Nanobody designs against an MmcQ/YjbR family protein

A methionine in a loop between two strands marked this site, with several nanobody side chains gathered around it. The target was an MmcQ/YjbR family DNA-binding protein from an unclassified Phenylobacterium, possibly a single domain of it. Every statement about binding came from a prediction of the interface, and the structures too were computed, not measured.

Target sequence: MTEAEFRALCLSFPDAVEGFNMGSTYFKANGKDLARLLGGGRAYFTGVPVEEVEMLVEAEPGTYWADNHYKNARCVVAQLEPLSAEVARGFLERRFRQVAKKAVLKAWEG

Starting nanobody: QVQLVESGGGLVQAGGSLRLSCAASGYTFSSSEYGWYRQAPGKERELVAGIGSDESFTYYADSVKGRFTISRDNAKNTVYLQMNSLKPEDTAVYYCAAYGGPDGTADYWGQGTQVTVSS

The predicted pose of the binder on its target:
């Protein structure tokens, strides 16, 4: 997916806001990072179980890596180009459930 | 009305360690994002490490990755920079900064703390 598609997907979440700091574009819900655009077609995903980070990097090292610039055991950096919207949405929905207030999450789920 | 006060700087031998602290007041600490910057004599101020509103995002410059660790303690309203394996080129004034808005500029700065690494 493109950076523009990724941006639109991030902003589709309730109360999502965009901003910029520390060399990257952030997308936040409830004041916490959902994801970031790092430039060069790269995305930063957080709230990822450590075991899943290790599996993704091992299984698809051309798509996923743990970058020392963004050292966090529960994060993975990904190339957007080979990444489907469905996979990106999966990362974002999991993170949104971790950060959203209960009332917002309940309304979002229906 | 954010106030940032750095401490923990000093003189240390190469290969040594220091821990910098940044005490924040007058602002909602848990919703703020922080960076550690440094400025060596005759050089531009550079972002060394950054931390998001929780520990969900951290950033390190190439020159310090693997050696420095940024962290935060929301109960103490404090941001830390653990600096290990220090090198003479790490010698600088280190500044804590807080980001108040979406435009990418740090809005609040501390006074700085000197770190000197001797060979």
């Amino acid at each position: 997916m493109t950076e523009a598609e990724f941006r639109a997907l991030c902003l589709s979440f309730p109360d999502a806001v965009e901003g910029f700091n520390m060399g990257s574009t952030y997308f936040k819900a409830n004041g916490k990072d959902l994801a970031r655009l790092l430039g060069g077609g790269r995305a930063y995903f957080t709230g990822v179980p450590v075991e899943e980070v290790e599996m993704l990097v091992e299984a698809e090292p051309g798509t996923y890596w743990a970058d020392n610039h963004y050292k966090n055991a529960r994060c993975v950096v990904a190339q957007l180009e080979p990444l489907s919207a469905e996979v990106a949405r999966g990362f974002l929905e999991r993170r949104f459930r971790q950060v959203a207030k209960k009332a917002v999450l309940k309304a979002w789920e229906g | 009305q954010v106030q940032l006060v750095e401490s923990g700087g000093g003189l240390v031998q190469a290969g040594g360690s220091l821990r910098l602290s940044c005490a924040a007041s007058g602002y909602t600490f848990s919703s703020s994002e922080y960076g550690w910057y440094r400025q060596a004599p005759g050089k531009e101020r550079e972002l060394v490490a950054g931390i998001g509103s929780d520990e969900s995002f951290t950033y390190y410059a190439d020159s310090v990755k693997g050696r420095f660790t940024i962290s935060r303690d929301n109960a103490k309203n404090t941001v830390y920079l653990q600096m290990n394996s220090l090198k003479p080129e790490d010698t600088a004034v280190y500044y804590c900064a807080a980001y108040g808005g979406p435009d990418g500029t740090a809005d609040y700065w501390g006074q700085g703390t000197q770190v000197t690494v001797s060979s």

Numbering ran sequentially along each chain, not by an antibody scheme. The binder's Glu33, Leu47, Phe57 and Tyr99 surrounded that methionine, target Met22. CDR2 reached toward target Tyr44, Thr46, Arg95 and the loop from Asn68 to Asn72, while the CDR3 backbone paired with target Phe20. Each design added mutations to the parent, the best binder up to that point, and was compared with it.

The first design, p.Glu33Asp in CDR1, gave a large predicted gain and became the parent. Like glutamate, aspartate formed salt bridges with target Lys28 and Arg36, hydrogen-bonded to Asn21 and rested against Met22, close to the target's own Asp33. The unchanged contacts did not explain the gain, though a shorter side chain may hold the same charge with less loss of flexibility.

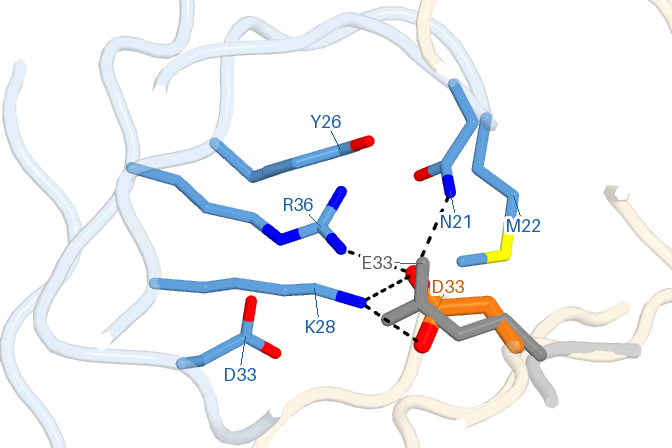
Binder p.Glu33Asp beside target Asn21, Met22, Lys28 and Arg36, with the old side chain gray, the new one orange and target residues blue. These views use one predicted model apiece and draw its polar contacts as dashes; the discussion ignores those that don't recur across predictions.

With p.Asp54Gln in CDR2, the nanobody was expected to be a weaker binder. Glutamine still lay against target Lys32 but, being neutral, could not keep the salt bridge to Arg95. Binder Ser56 also lost its hydrogen bond to that arginine.

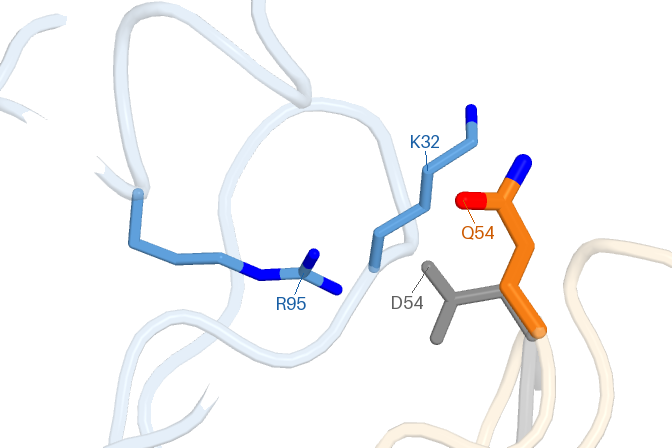
Binder p.Asp54Gln with target Lys32 and Arg95.

The mutation p.Asp54Asn produced a predicted loss. Asparagine is nearly the shape of aspartate, yet it only grazed target Lys32, Asp33 and Arg95, and binder Ser56 let go of Thr46 and Arg95. Both amides falling short suggested that the charge mattered.

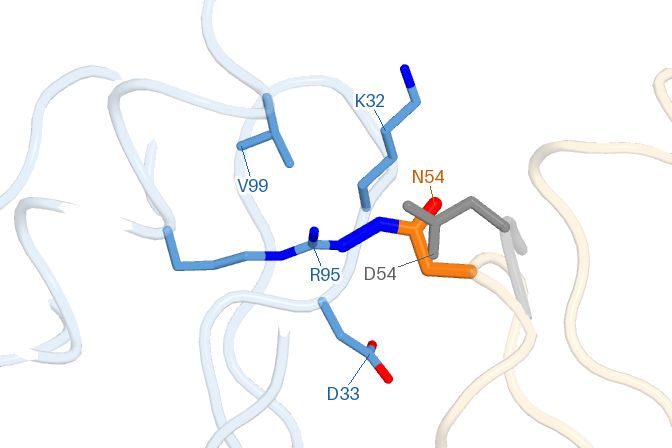
Binder p.Asp54Asn near target Lys32, Asp33 and Arg95.

A predicted gain followed p.Gly52Ser in CDR2, and the mutation was kept. Glycine had brushed target Asp33, and serine added only a light touch on Met22. Binder Thr58 and Tyr60 actually lost hydrogen bonds to the backbone of target Lys71 and His69, so the contacts offered no clear reason. Serine may have steadied the loop by restricting its backbone.

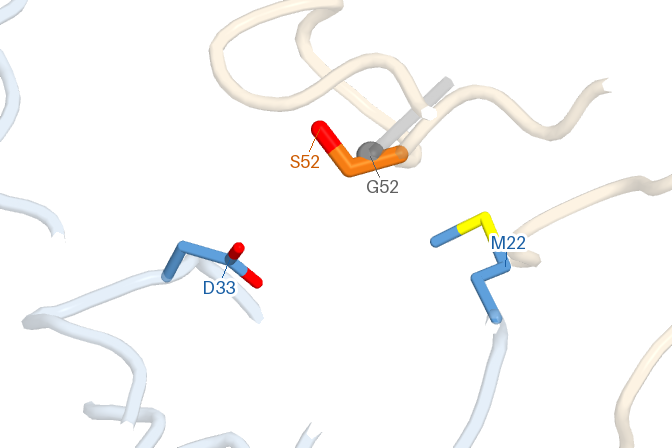
Binder p.Gly52Ser with target Met22 and Asp33.

The CDR2 pair p.Glu55Gly + p.Thr58Ile left predicted binding about the same, and the parent stayed. Glutamate had scarcely reached target Asn72, and glycine made no lasting contact. Isoleucine traded threonine's packing on target Tyr70 for faint contact from His69 to Lys71. Neither original side chain seemed essential, unless the effects cancelled.

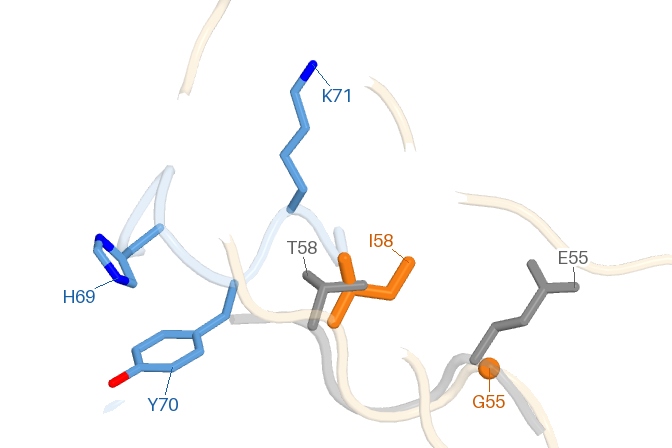
Binder p.Glu55Gly + p.Thr58Ile, with target His69, Tyr70 and Lys71.

For p.Asp33Gln + p.Gly50Met, the result was a large predicted loss, and the complex could not be modelled reliably. Glutamine removed the charge that had paired with target Lys28 and Arg36, while methionine added bulk where a CDR2 glycine had just touched Met22. Either could have been responsible.

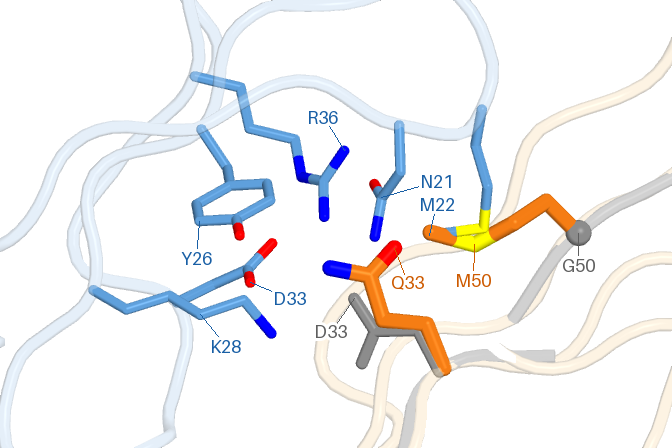
Binder p.Asp33Gln + p.Gly50Met laid onto the parent's pose, with target Met22, Lys28 and Arg36.

The design carrying p.Asp54Trp + p.Thr58Ile was expected to bind more weakly. Tryptophan lay against target Lys32 without the Arg95 salt bridge, and isoleucine left Tyr70 and only skimmed Asn68. Binder Ser52 and Ser56 gained hydrogen bonds to target Asp33, apparently not enough to compensate. The earlier substitutions at position 54 made the missing charge the likelier cause.

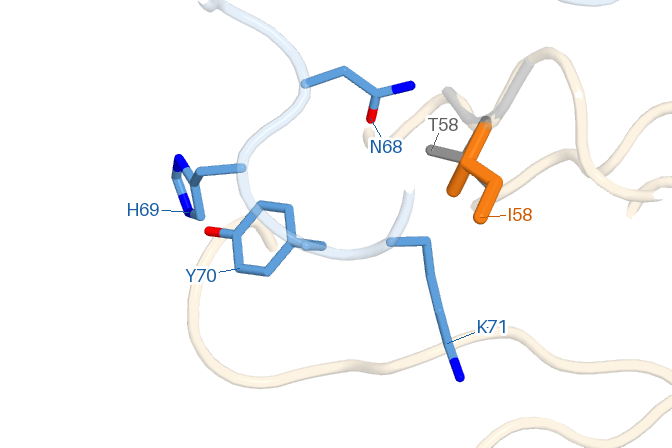
Binder p.Thr58Ile beside target Asn68, His69, Tyr70 and Lys71.

Combining p.Phe57Leu + p.Tyr99Arg brought a large predicted loss and left the binding pose uncertain. Phe57 in CDR2 had packed against target Met22, Arg36 and Tyr44, and Tyr99 in CDR3 against Asn21 and Met22. Removing both rings probably stripped much of the methionine's cover, but their separate roles could not be told apart.

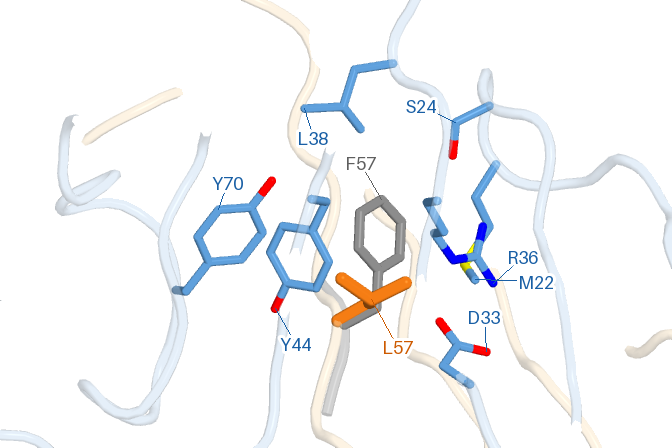
Binder p.Phe57Leu laid onto the parent's pose, among target Met22, Arg36, Tyr44 and Tyr70.

In CDR1, p.Ser31Thr made no real difference to the prediction and was not retained. Neither residue kept any contact with the target, so the extra methyl group presumably had nothing to engage.

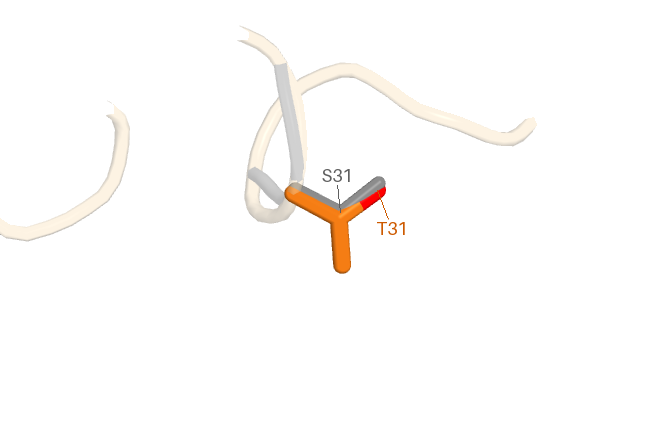
Binder p.Ser31Thr, with no target residue close enough to draw.

After p.Ser53Asp in CDR2, the design was expected to be a much weaker binder. Serine had sat lightly against target Gly31, and aspartate made only glancing contact with it and Lys28. The pose shifted, and binder Pro102 lost its backbone hydrogen bond to target Phe20. A larger, charged group seemed hard to accommodate here, even with a lysine nearby.

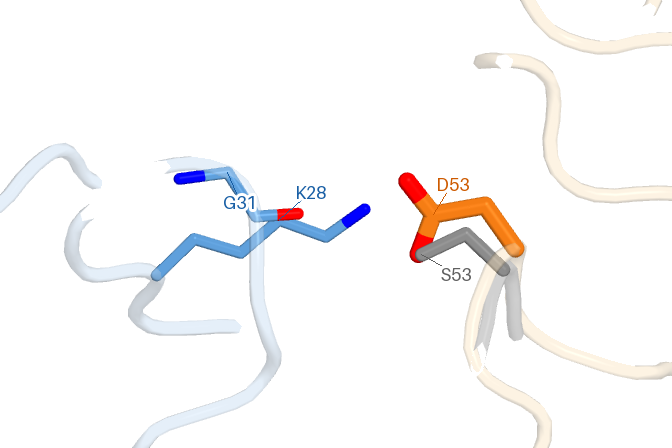
Binder p.Ser53Asp with target Lys28 and Gly31.

The reversion p.Asp33Glu came out as a predicted loss. Glutamate kept the same links to target Asn21, Met22, Lys28 and Arg36, so again the contacts gave no explanation. The preference for the shorter acid held with binder Ser52 present.

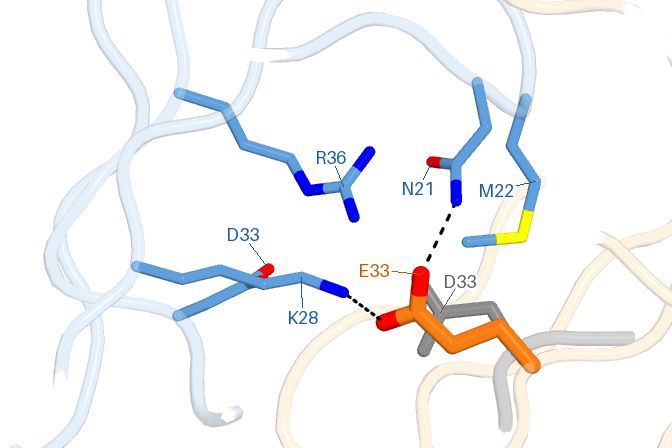
Binder p.Asp33Glu among target Asn21, Met22, Lys28 and Arg36.

A large predicted loss accompanied p.Glu55Pro. Only a marginal contact with target Asn72 disappeared, and glycine had been tolerated here in a paired design. Proline's ring may instead have strained the CDR2 turn between binder Asp54 and Ser56.

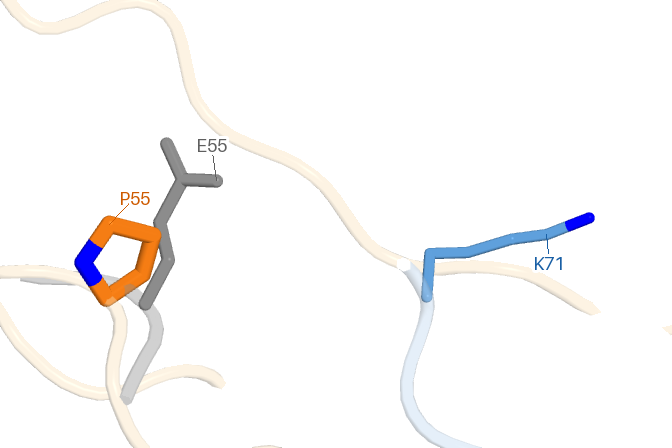
Binder p.Glu55Pro near target Lys71.

With p.Tyr99Pro, a weaker binder was expected. Tyrosine had packed on target Asn21 and Met22, whereas proline hardly reached Asn21 and left Met22 altogether. Lost packing was a plausible cause, as was a constrained CDR3 backbone.

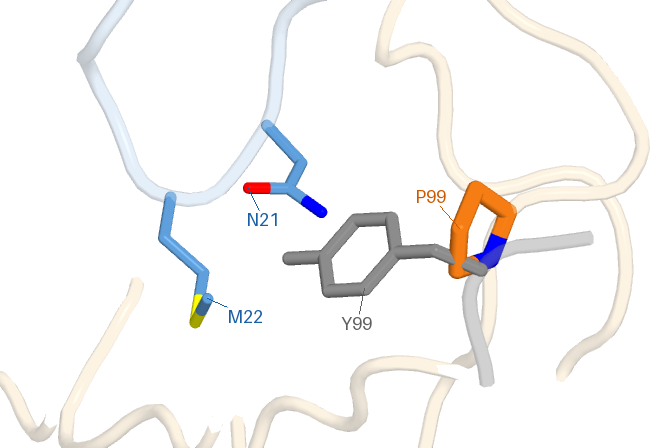
Binder p.Tyr99Pro with target Asn21 and Met22.

Predicted binding was essentially unchanged by p.Pro102Ala in CDR3, and the parent kept its proline. Alanine preserved the hydrogen bond to target Phe20, which ran between backbones and evidently did not need the ring.

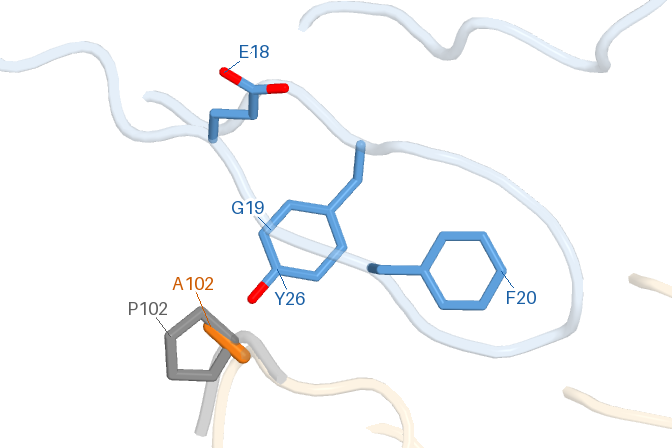
Binder p.Pro102Ala beside target Glu18, Gly19, Phe20 and Tyr26.

The substitution p.Ser56Thr in CDR2 led to a predicted loss. Serine's backbone had hydrogen-bonded to target Tyr44 and Thr46. Threonine still packed on Thr46 but kept only the bond to Tyr44, perhaps because its branched side chain displaced the backbone.

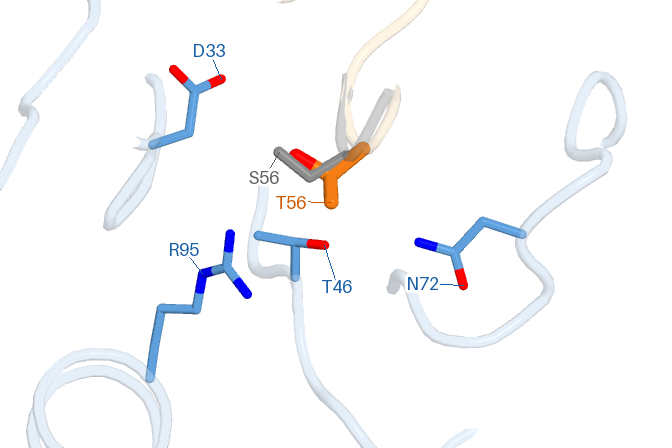
Binder p.Ser56Thr with target Asp33, Thr46, Asn72 and Arg95.

Together, p.Glu55Asp + p.Pro102Ile were expected to make a weaker binder. Aspartate gave up the faint contact with target Asn72, while isoleucine kept the backbone bond to Phe20. These small contact changes did not account for the loss, and neither mutation was tested alone.

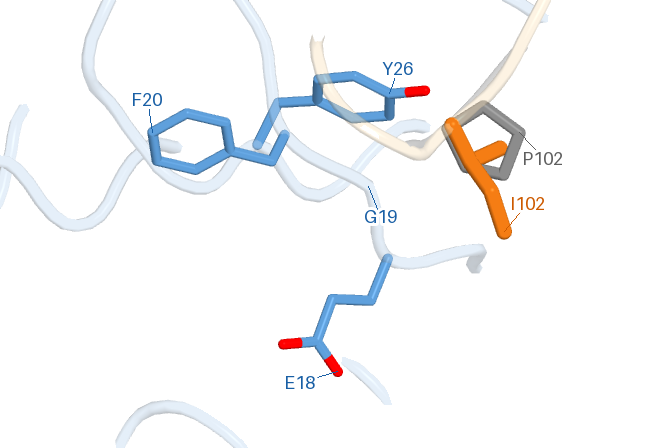
Binder p.Pro102Ile beside target Glu18, Gly19, Phe20 and Tyr26.

In CDR3, p.Tyr99His + p.Gly100Val yielded a predicted gain and became the parent. Histidine's smaller ring packed on target Asn21 and Met22 as tyrosine had, and valine, like glycine, made no stable target contact. Binder Thr58 and Tyr60 regained their hydrogen bonds to the backbone of target Lys71 and His69, and Tyr59 returned to Tyr70, although Gly104 lost its bond to Phe20. The binder may have seated better overall, but neither mutation could be credited alone.

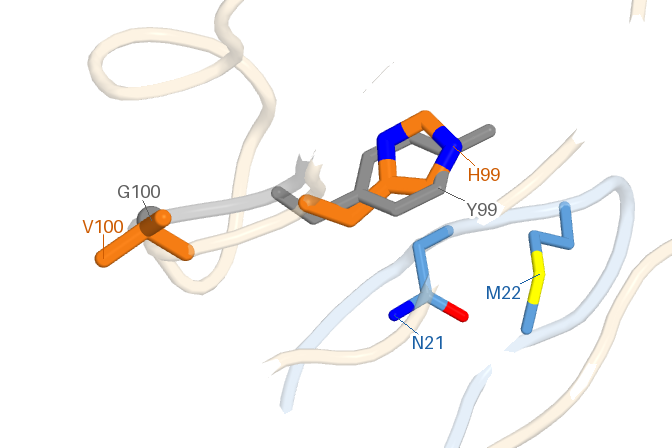
Binder p.Tyr99His + p.Gly100Val with target Asn21 and Met22.

The best design overall carried p.Glu33Asp + p.Gly52Ser + p.Tyr99His + p.Gly100Val. It was expected to be a much stronger binder than the starting nanobody, and its interface was modelled with confidence.

Final nanobody: QVQLVESGGGLVQAGGSLRLSCAASGYTFSSSDYGWYRQAPGKERELVAGISSDESFTYYADSVKGRFTISRDNAKNTVYLQMNSLKPEDTAVYYCAAHVGPDGTADYWGQGTQVTVSS

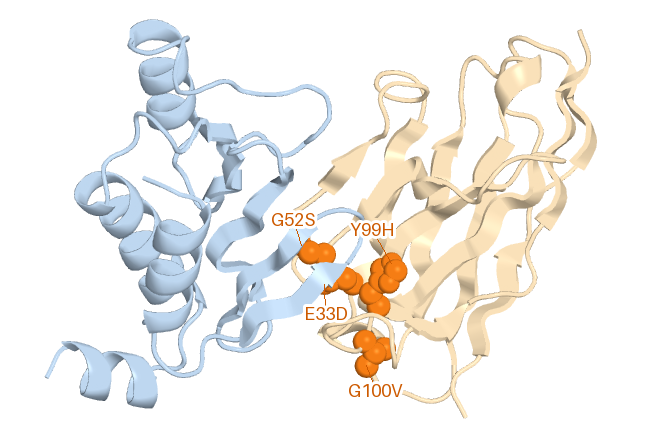
The final complex, with the target pale blue, the binder pale orange and side chains differing from the start as orange spheres.

The predictions favored aspartates at binder positions 33 and 54, the first facing target Lys28 and Arg36 and the second facing Arg95. Around target Met22, the best design kept Leu47 and flat rings at 57 and 99, with histidine at 99 accompanied by Val100. Serine was preferred at 52, 53 and 56, the last lying close enough for its backbone to bond to target Tyr44 and Thr46. Binder residues 58 to 60 lined the target's His69 to Lys71 loop, and position 102 held target Phe20 through its backbone, with either proline or alanine.

The predictions argued against lengthening the acid at binder position 33, neutralizing 54, adding an acid at 53, branching at 56, or placing proline at 55 or 99. Also disfavored, though only as pairs, were glutamine at 33 with methionine at 50, leucine at 57 with arginine at 99, and aspartate at 55 with isoleucine at 102.